Engineer: The face of the target that this binder covers is mixed, with a greasy patch built largely from strands and charged residues from helices and loops around it. The target is an adenine methyltransferase from Aeromonas, and the sequence shown may be one domain of it. Every structure and binding outcome we discuss is computed, not measured in a laboratory.
Target sequence: MSNNNNFIKNIHSSESNEWYTPVIFTEAARAVMGEIDLDPASSEEANEAVRAGKIFTIEDDGFTKEWFGRVWLNSPYGFFEGQRGVSCAGMWAKSLRDRFLSGEVEEALMLVNANVGDKWWMALMREFPVCLVNKRIAFRRPSASKKKSQPSKGNSVFYFGNNFEKFRQVFEDEYNLGIVVDYKNSKNK
Starting binder, 67 residues: MFTKEEREIVRNAIVKLAEWMAKNEEKVTDEIIDLFEYAAEVYYSNPGFDFKEVDDFLLEMYRKFFR

Predicted starting complex, target first:
């Protein structure tokens, strides 16, 4: 019935789909940035969709490495949270933000849950444009929905760069991935 | 199905709510987050939603939380 799920067909783990970026998002990312130079929290499997020129895997410990170029980030779900009790997404988001502001990273797109109640997420929304992802775009395969789990949280994609109009055009207008909000430049704040 | 104009009304409500939450982080409650999630669901899954009922509900929630 829903052909939109065909974009996820190469993802192997249904319960950790946040590892495996749906193809439509990596296509949109390349449409915005041209190419993806680095995925610092990746795997060979994830990179089949991302097609970054360079990846860091769990064995590389990409959080501690130098980053560069145009970055796609979908931080490891639950890796640090399960092992250390620390918000993994928040740590990765802060690191990416700092690297972008310092010039280490030239441009980036970051996929995270839309944690509207979390201080770090709200702080990031005040500073960078964000696409509030359409909940009908499933990151989980249909078979994963047969397993009883916590209610799905929405997703969001933050843009770090200087081409806001391209970001909105691609993510909202052309790919219909969600609603793009740019609080920092809004007249309604 | 909503008309293009009706969808734009709902889209604008979502944007304004998101911007309000960003500005008023200390005032954000679970009820306000639920309203945001409702508006997003309506926008993307509007089969089964009647625009008049949605518009009335959004107005009622605005009066409750934001004036």
């Amino acid at each position: 019935m829903s052909n939109n799920n065909n974009f996820i067909k190469n993802i192997h783990s249904s319960e950790s789909n946040e590892w495996y970026t749906p193809v439509i998002f990596t296509e949109a990312a390349r449409a915005v940035m041209g190419e993806i130079d680095l995925d610092p929290a990746s795997s060979e499997e994830a990179n089949e969709a991302v097609r970054a020129g360079k990846i860091f895997t769990i064995e590389d410990d990409g959080f501690t490495k130098e980053w560069f170029g145009r970055v796609w980030l979908n931080s490891p779900y639950g890796f640090f949270e399960g092992q250390r009790g620390v918000s993994c997404a928040g740590m990765w988001a802060k690191s990416l933000r700092d690297r972008f502001l310092s010039g280490e990273v030239e441009e980036a797109l970051m996929l995270v849950n839309a944690n509207v109640g979390d201080k770090w997420w709200m702080a990031l929304m005040r500073e960078f444009p964000v696409c509030l992802v359409n909940k009908r775009i499933a990151f989980r395969r249909p078979s994963a929905s047969k397993k009883k789990s916590q209610p799905s949280k929405g997703n969001s994609v933050f843009y770090f760069g200087n081409n806001f109009e391209k970001f909105r055009q691609v993510f909202e207008d052309e790919y219909n991935l969600g609603i793009v909000v740019d609080y920092k430049n809004s007249k309604n704040k | 199905m909503f008309t293009k104009e009706e969808r734009e009304i709902v889209r604008n409500a979502i944007v304004k709510l998101a911007e309000w939450m960003a500005k008023n982080e200390e005032k954000v409650t679970d009820e306000i987050i639920d309203l945001f999630e409702y508006a997003a669901e309506v926008y993307y899954s509007n089969p089964g939603f009647d625009f008049k009922e949605v518009d009335d509900f959004l107005l009622e929630m605005y009066r409750k939380f934001f004036r």
How does the binder sit on that surface?

Analyst: Two of its helices do most of the work. From helix 1, binder I14 and R11 lie against target I179, and R11 also forms a salt bridge with target E172. Further along, M21 touches target V116, while A22 and K23 meet target Y183. Binder E25, in the loop that follows, pairs with target R126. From helix 2, F36 rests on target L132, E37 pairs with target K135, and Y43 and Y44 reach target I179. This design is the current lead until something displaces it.

Engineer: The first candidate is I14V, in helix 1. What happens?

Analyst: It is predicted to stabilize the complex, so V14 is carried forward. Both I14 and V14 rest on target I179, so the contact itself hardly explains the gain. Perhaps the slightly smaller greasy side chain simply fits better. Binder R11 also no longer sits close to target R168, a like charge.

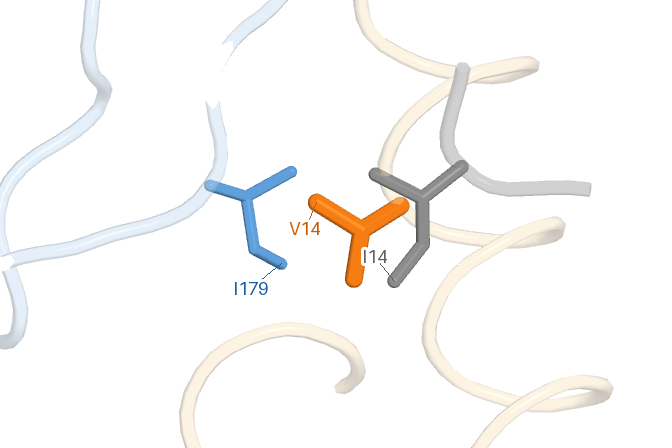
Close-up of I14V beside target I179, with the old side chain in gray, the new one in orange and the target in blue. These views use one predicted model apiece and draw its polar contacts as dashes; only those that persist from model to model count as bonds in the text.

Engineer: Next, three edits together: V14I, I33M and Y44H. The first restores the original residue.

Analyst: This candidate is predicted to destabilize the complex strongly, and the current lead stays. I14 and M33 keep their partners, target I179 and V116. H44 gains hydrogen bonds to target N134 and N176, yet the binder shifts. The contacts don't explain the loss, and the three edits can't be separated.

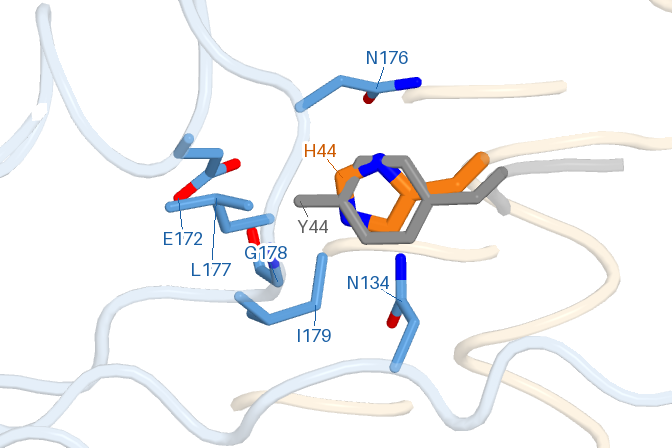
Close-up of Y44H, the old binder laid onto the new pose, with target N134, E172, N176, L177, G178 and I179.

Engineer: What about E25Y, in the loop after helix 1?

Analyst: It leaves predicted stability about unchanged, so the edit isn't kept. E25 pairs with target R126 and touches K119. Y25 gives up that salt bridge but keeps K119 and adds target M122. The likely reading is a trade, with an aromatic surface making up for a lost charge pair.

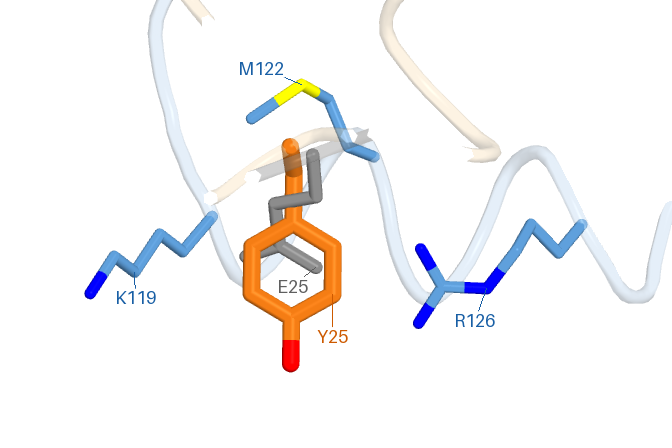
Close-up of E25Y with target K119, M122 and R126.

Engineer: Now A22P + K23E + S45E, two edits near the end of helix 1 and one in the loop after helix 2.

Analyst: A large predicted destabilization, so none is kept. P22 loses target M125 and Y183, though its backbone still hydrogen-bonds to R126. E23 stays on Y183 and gains a salt bridge with target K187, and E45 gains one with target R136. New charge pairs evidently don't guarantee a better complex, and the contacts don't show which edit does the harm.

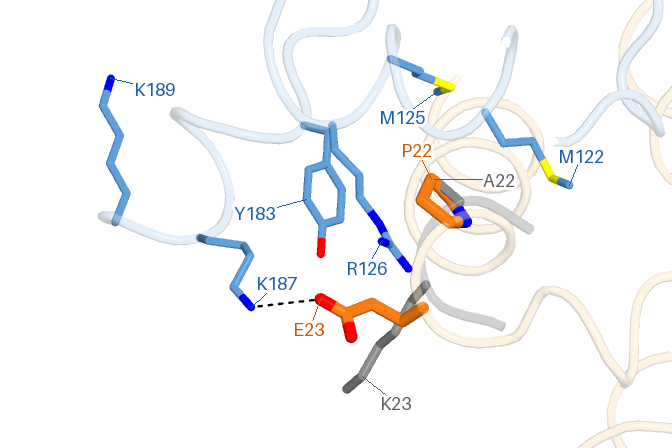
Close-up of A22P and K23E with target M122, M125, R126, Y183, K187 and K189.

Engineer: Y44L comes alone, in helix 2.

Analyst: It is predicted to destabilize the complex by a wide margin. In the current lead, Y44 lies against target N134, G178 and I179, and its side chain hydrogen-bonds to the backbone of I179. L44 ends up in a different pose, touching target A114, L132 and G154. Leucine is greasy but has no aromatic ring, which may be what this spot misses.

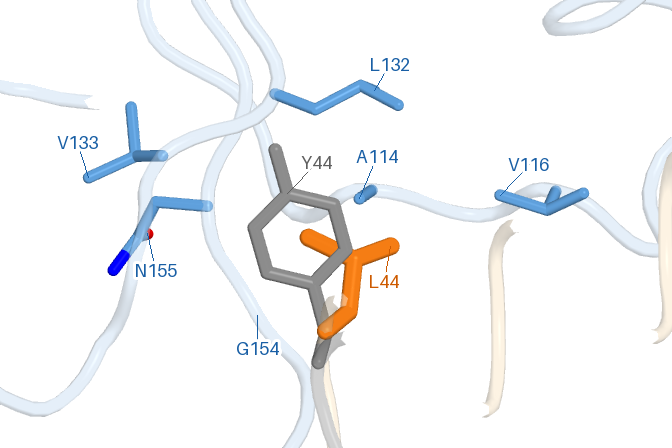
Close-up of Y44L, the old binder laid onto the new pose, with target A114, V116, L132, V133, G154 and N155.

Engineer: Then R11E + V14I + A22I, all in helix 1.

Analyst: Strongly destabilizing, by prediction, and the model can't settle on a trustworthy placement, so there are no new contacts to read. The clearest suspect is R11E, which would replace the positive partner of target E172 with a second negative charge. That remains an inference, since the edits come together.

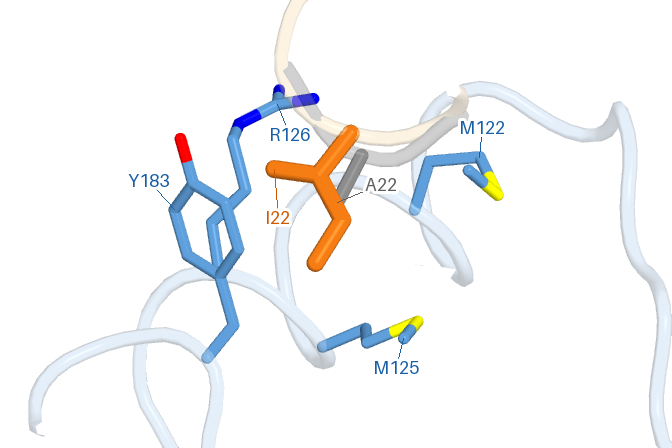
Close-up of A22I, the variant laid onto the earlier design's pose, with target M122, M125, R126 and Y183.

Engineer: E37A is a single edit in helix 2.

Analyst: The complex is predicted to be much less stable. E37 forms a salt bridge with target K135, whereas A37 has no lasting contact and the binder shifts. Losing the charge that answers K135 is the probable cause.

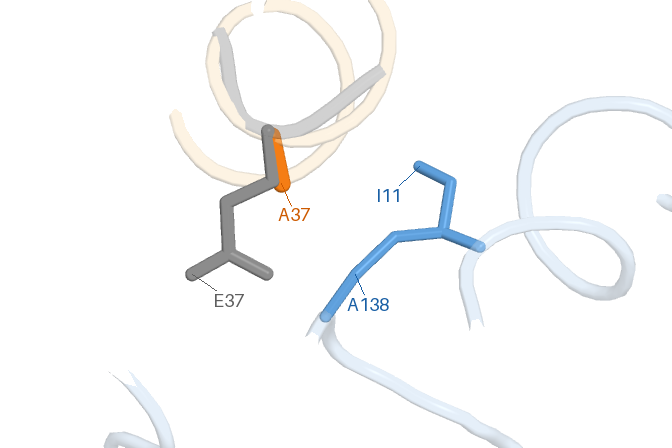
Close-up of E37A, the old binder laid onto the new pose, with target I11 and A138.

Engineer: And R11Y, back in helix 1?

Analyst: Another large predicted destabilization. Y11 still touches target I179 and hydrogen-bonds to E172, so it keeps both partners. What it lacks is a positive charge facing negative E172, and a hydrogen bond alone apparently doesn't make up for that.

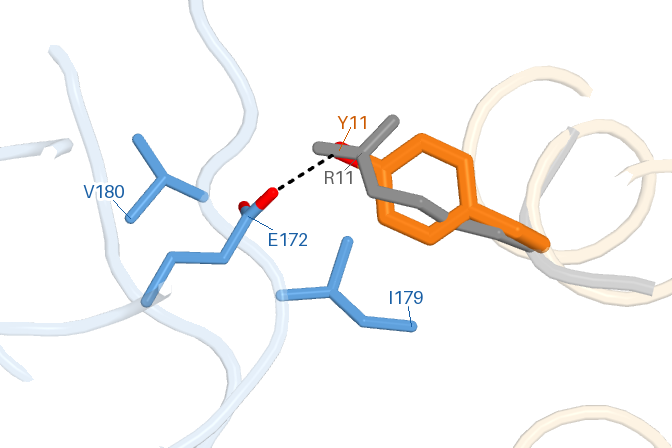
Close-up of R11Y with target E172, I179 and V180.

Engineer: The next candidate joins V14L, K23V and F36E, across both helices.

Analyst: It is predicted to destabilize the complex severely, with no dependable pose. In the current lead, V14 meets target I179, K23 meets Y183 and F36 meets L132. F36E would set a charge against greasy L132, a plausible source of trouble, but the other two edits can't be cleared.

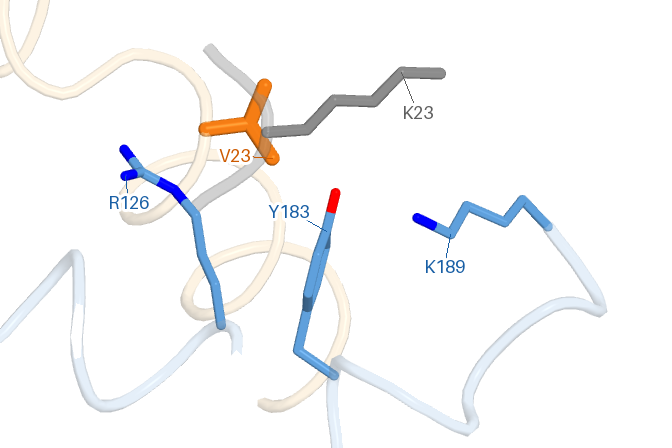
Close-up of K23V with target R126, Y183 and K189.

Engineer: D34S, in helix 2?

Analyst: No real change in predicted stability, and the current lead stands. Neither D34 nor S34 holds a steady contact with the target, which fits a position that matters little to binding.

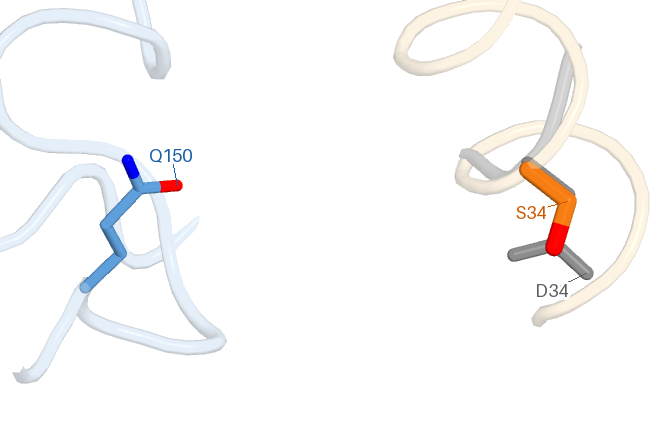
Close-up of D34S with target Q150.

Engineer: E25K + E41K + S45P changes the loop after helix 1, helix 2 and the loop after that.

Analyst: The prediction is a heavy loss of stability, again without a reliable pose. E25 pairs with target R126 and lies near K119, so K25 would bring positive charge to a positive patch. That probably hurts, though E41K and S45P may contribute.

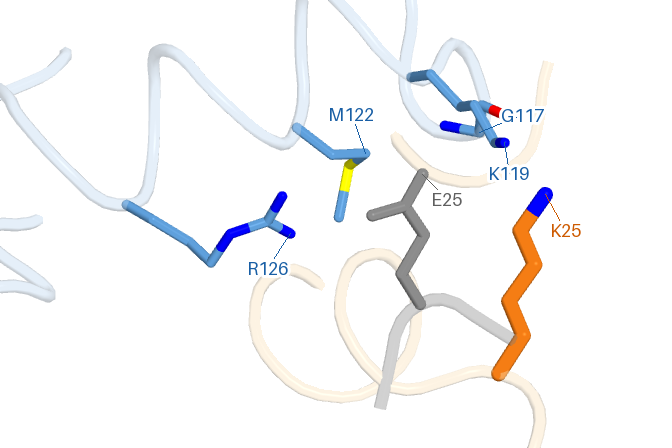
Close-up of E25K, the variant laid onto the earlier design's pose, with target G117, K119, M122 and R126.

Engineer: What does E41D do on its own?

Analyst: It is predicted to leave stability about where it was, so E41 stays. E41 has no steady target contact here, while the shorter D41 forms a salt bridge with target R136. Binder E19 also gains a hydrogen bond to target N188. Why these additions bring no benefit isn't clear from the contacts.

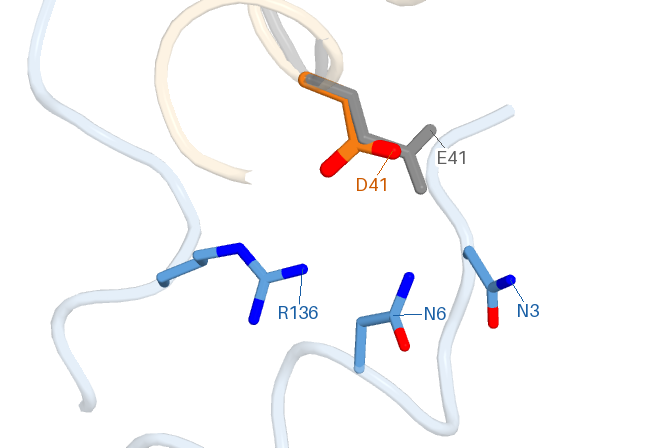
Close-up of E41D, the old binder laid onto the new pose, with target N3, N6 and R136.

Engineer: M21K + E25K + D34N is next.

Analyst: It is predicted to be strongly destabilizing, and the pose can't be trusted. M21 sits on greasy target V116, where a lysine is a poor match, and K25 would again face target R126 and K119. Either could be responsible, and the trial doesn't separate them.

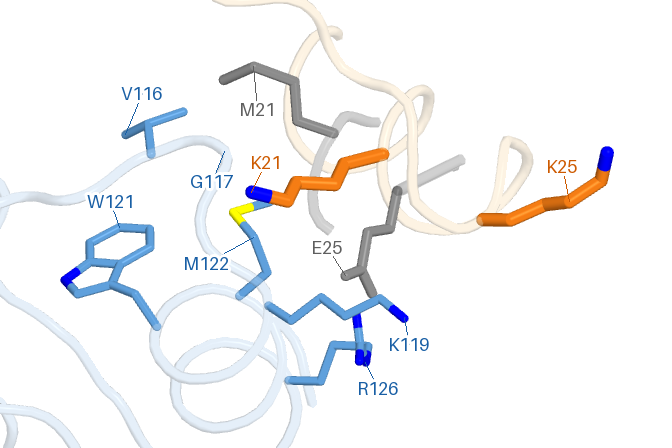
Close-up of M21K and E25K, the variant laid onto the earlier design's pose, with target V116, G117, K119, W121, M122 and R126.

Engineer: And V14T + A22L + D34N?

Analyst: Predicted stability falls sharply. L22 actually touches more of the target, adding M122 and R126 to M125 and Y183, while T14 remains on I179. But the binder shifts, and K23 loses Y183. Polar threonine against greasy I179 may be part of the problem, though the edits aren't isolated.

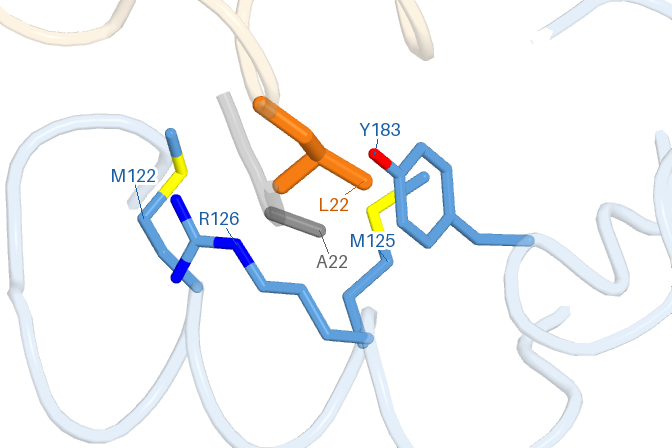
Close-up of A22L with target M122, M125, R126 and Y183.

Engineer: Now A40L + Y44F in helix 2, with S45D in the loop just after.

Analyst: This one is predicted to stabilize the complex, and all three edits join V14 in the current lead. F44 loses the side-chain hydrogen bond to the backbone of I179 but keeps target N134, G178 and I179 and adds V133. D45 forms a salt bridge with target R136, and L40 makes light contact with L132 and I179. More greasy surface plus a new charge pair may explain the gain, but no single edit can claim it.

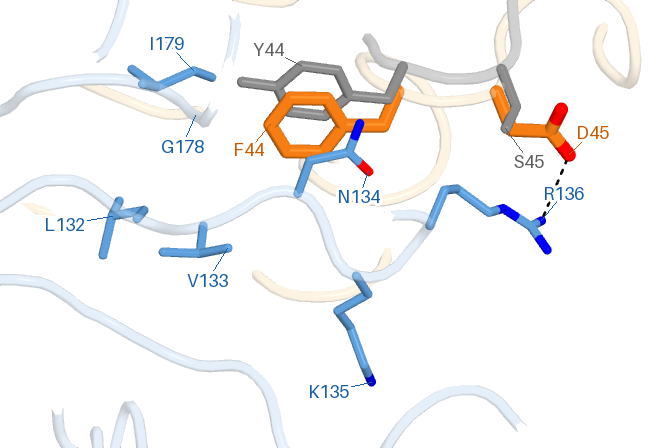
Close-up of Y44F and S45D with target L132, V133, N134, K135, R136, G178 and I179.

Engineer: On that new lead, R11H + E41Y + F44V.

Analyst: A large predicted destabilization. R11 has a salt bridge with target E172 and a side-chain hydrogen bond to the backbone of V180; H11 keeps only a hydrogen bond to E172 and its contact with I179. E41 gives up its salt bridge with target R136. V44 has only faint contact with N134, K135 and G178, where F44 had a broad one. Valine's smaller, ringless side chain is one likely weakness among three edits.

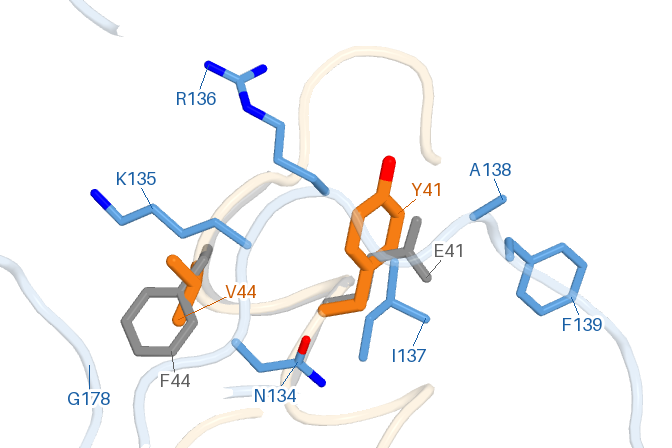
Close-up of F44V and E41Y, the old binder laid onto the new pose, with target N134, K135, R136, I137, A138, F139 and G178.

Engineer: M21A + A22P + E41D?

Analyst: Predicted stability is about even with the current lead, so nothing is adopted. A21 still reaches target V116. P22 touches M122, M125, R126 and Y183, and its backbone keeps the hydrogen bond to R126. D41 loses the salt bridge with R136, but E37 gains a hydrogen bond to target N115. Gains and losses may simply cancel.

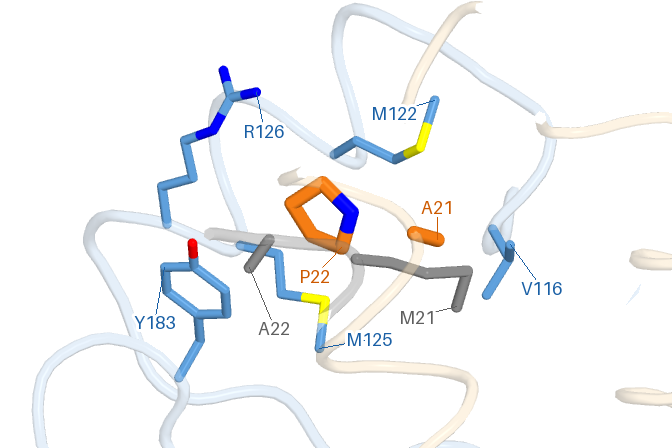
Close-up of A22P and M21A with target V116, M122, M125, R126 and Y183.

Engineer: And M21W alone, in helix 1?

Analyst: It is predicted to destabilize the complex, plainly though not drastically. W21 keeps target V116 and adds M122, but the binder shifts, F36 loses V116, and E19 exchanges its hydrogen bond to N188 for one to S186. Tryptophan's bulk probably crowds this spot.

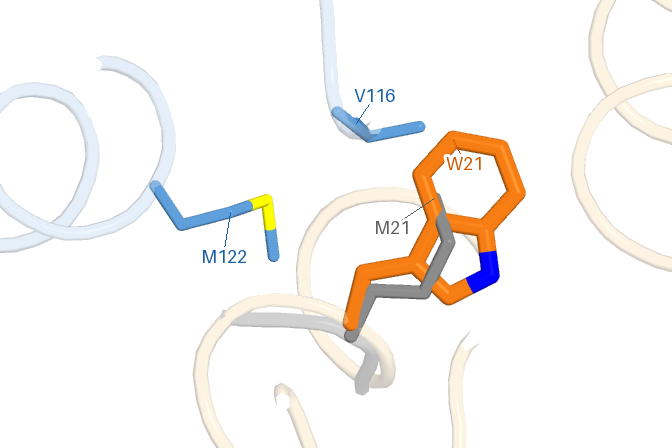
Close-up of M21W with target V116 and M122.

Engineer: With every candidate covered, which design is best overall?

Analyst: The one carrying I14V + A40L + Y44F + S45D, predicted to be far more stable in complex than the start.
Final binder: MFTKEEREIVRNAVVKLAEWMAKNEEKVTDEIIDLFEYALEVYFDNPGFDFKEVDDFLLEMYRKFFR

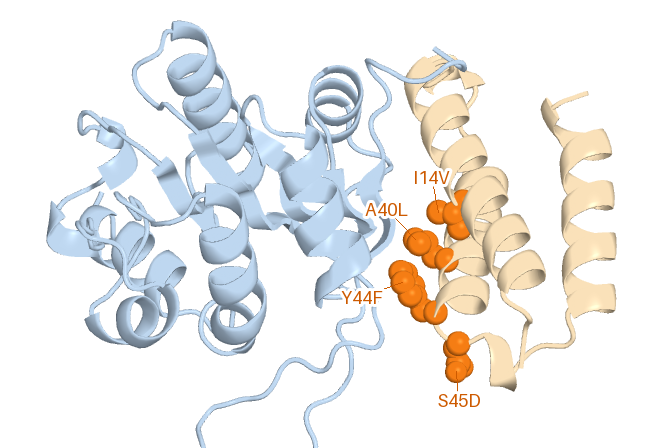
The whole final complex, with the target in pale blue, the binder in pale orange and the side chains that differ from the start as orange spheres.

Engineer: So what does this target want from a binder?

Analyst: The predictions favor greasy contacts at the center, with charges matched around them. Against target I179, they favor a compact greasy side chain at binder 14: valine beats isoleucine in a direct comparison, while leucine and threonine appear only in failing combinations. At 44 they favor a large aromatic. Phenylalanine sits in the best design, leucine fails alone, and valine and histidine fail in company. The tyrosine hydroxyl seems dispensable, at least alongside A40L and S45D.

For charge, keep arginine at 11 to face target E172, since tyrosine fails there alone, and glutamate at 37 to face K135. Aspartate at 45 can pair with target R136, though its own share of the gain is unknown. At 25, glutamate and tyrosine are predicted to do about equally well, but lysine, near target K119 and R126, appears only in failures.

At 21, methionine suits target V116, tryptophan looks too bulky, and alanine is tolerated in one combination. Keeping phenylalanine at 36, against target L132, is sensible, though its replacement is never tested alone. Position 34 looks free to vary, as serine there changes little.

Above all, avoid placing like charges together or trading away the central aromatic. And don't judge a design by its number of contacts: several candidates gain hydrogen bonds or salt bridges and are still predicted to bind worse.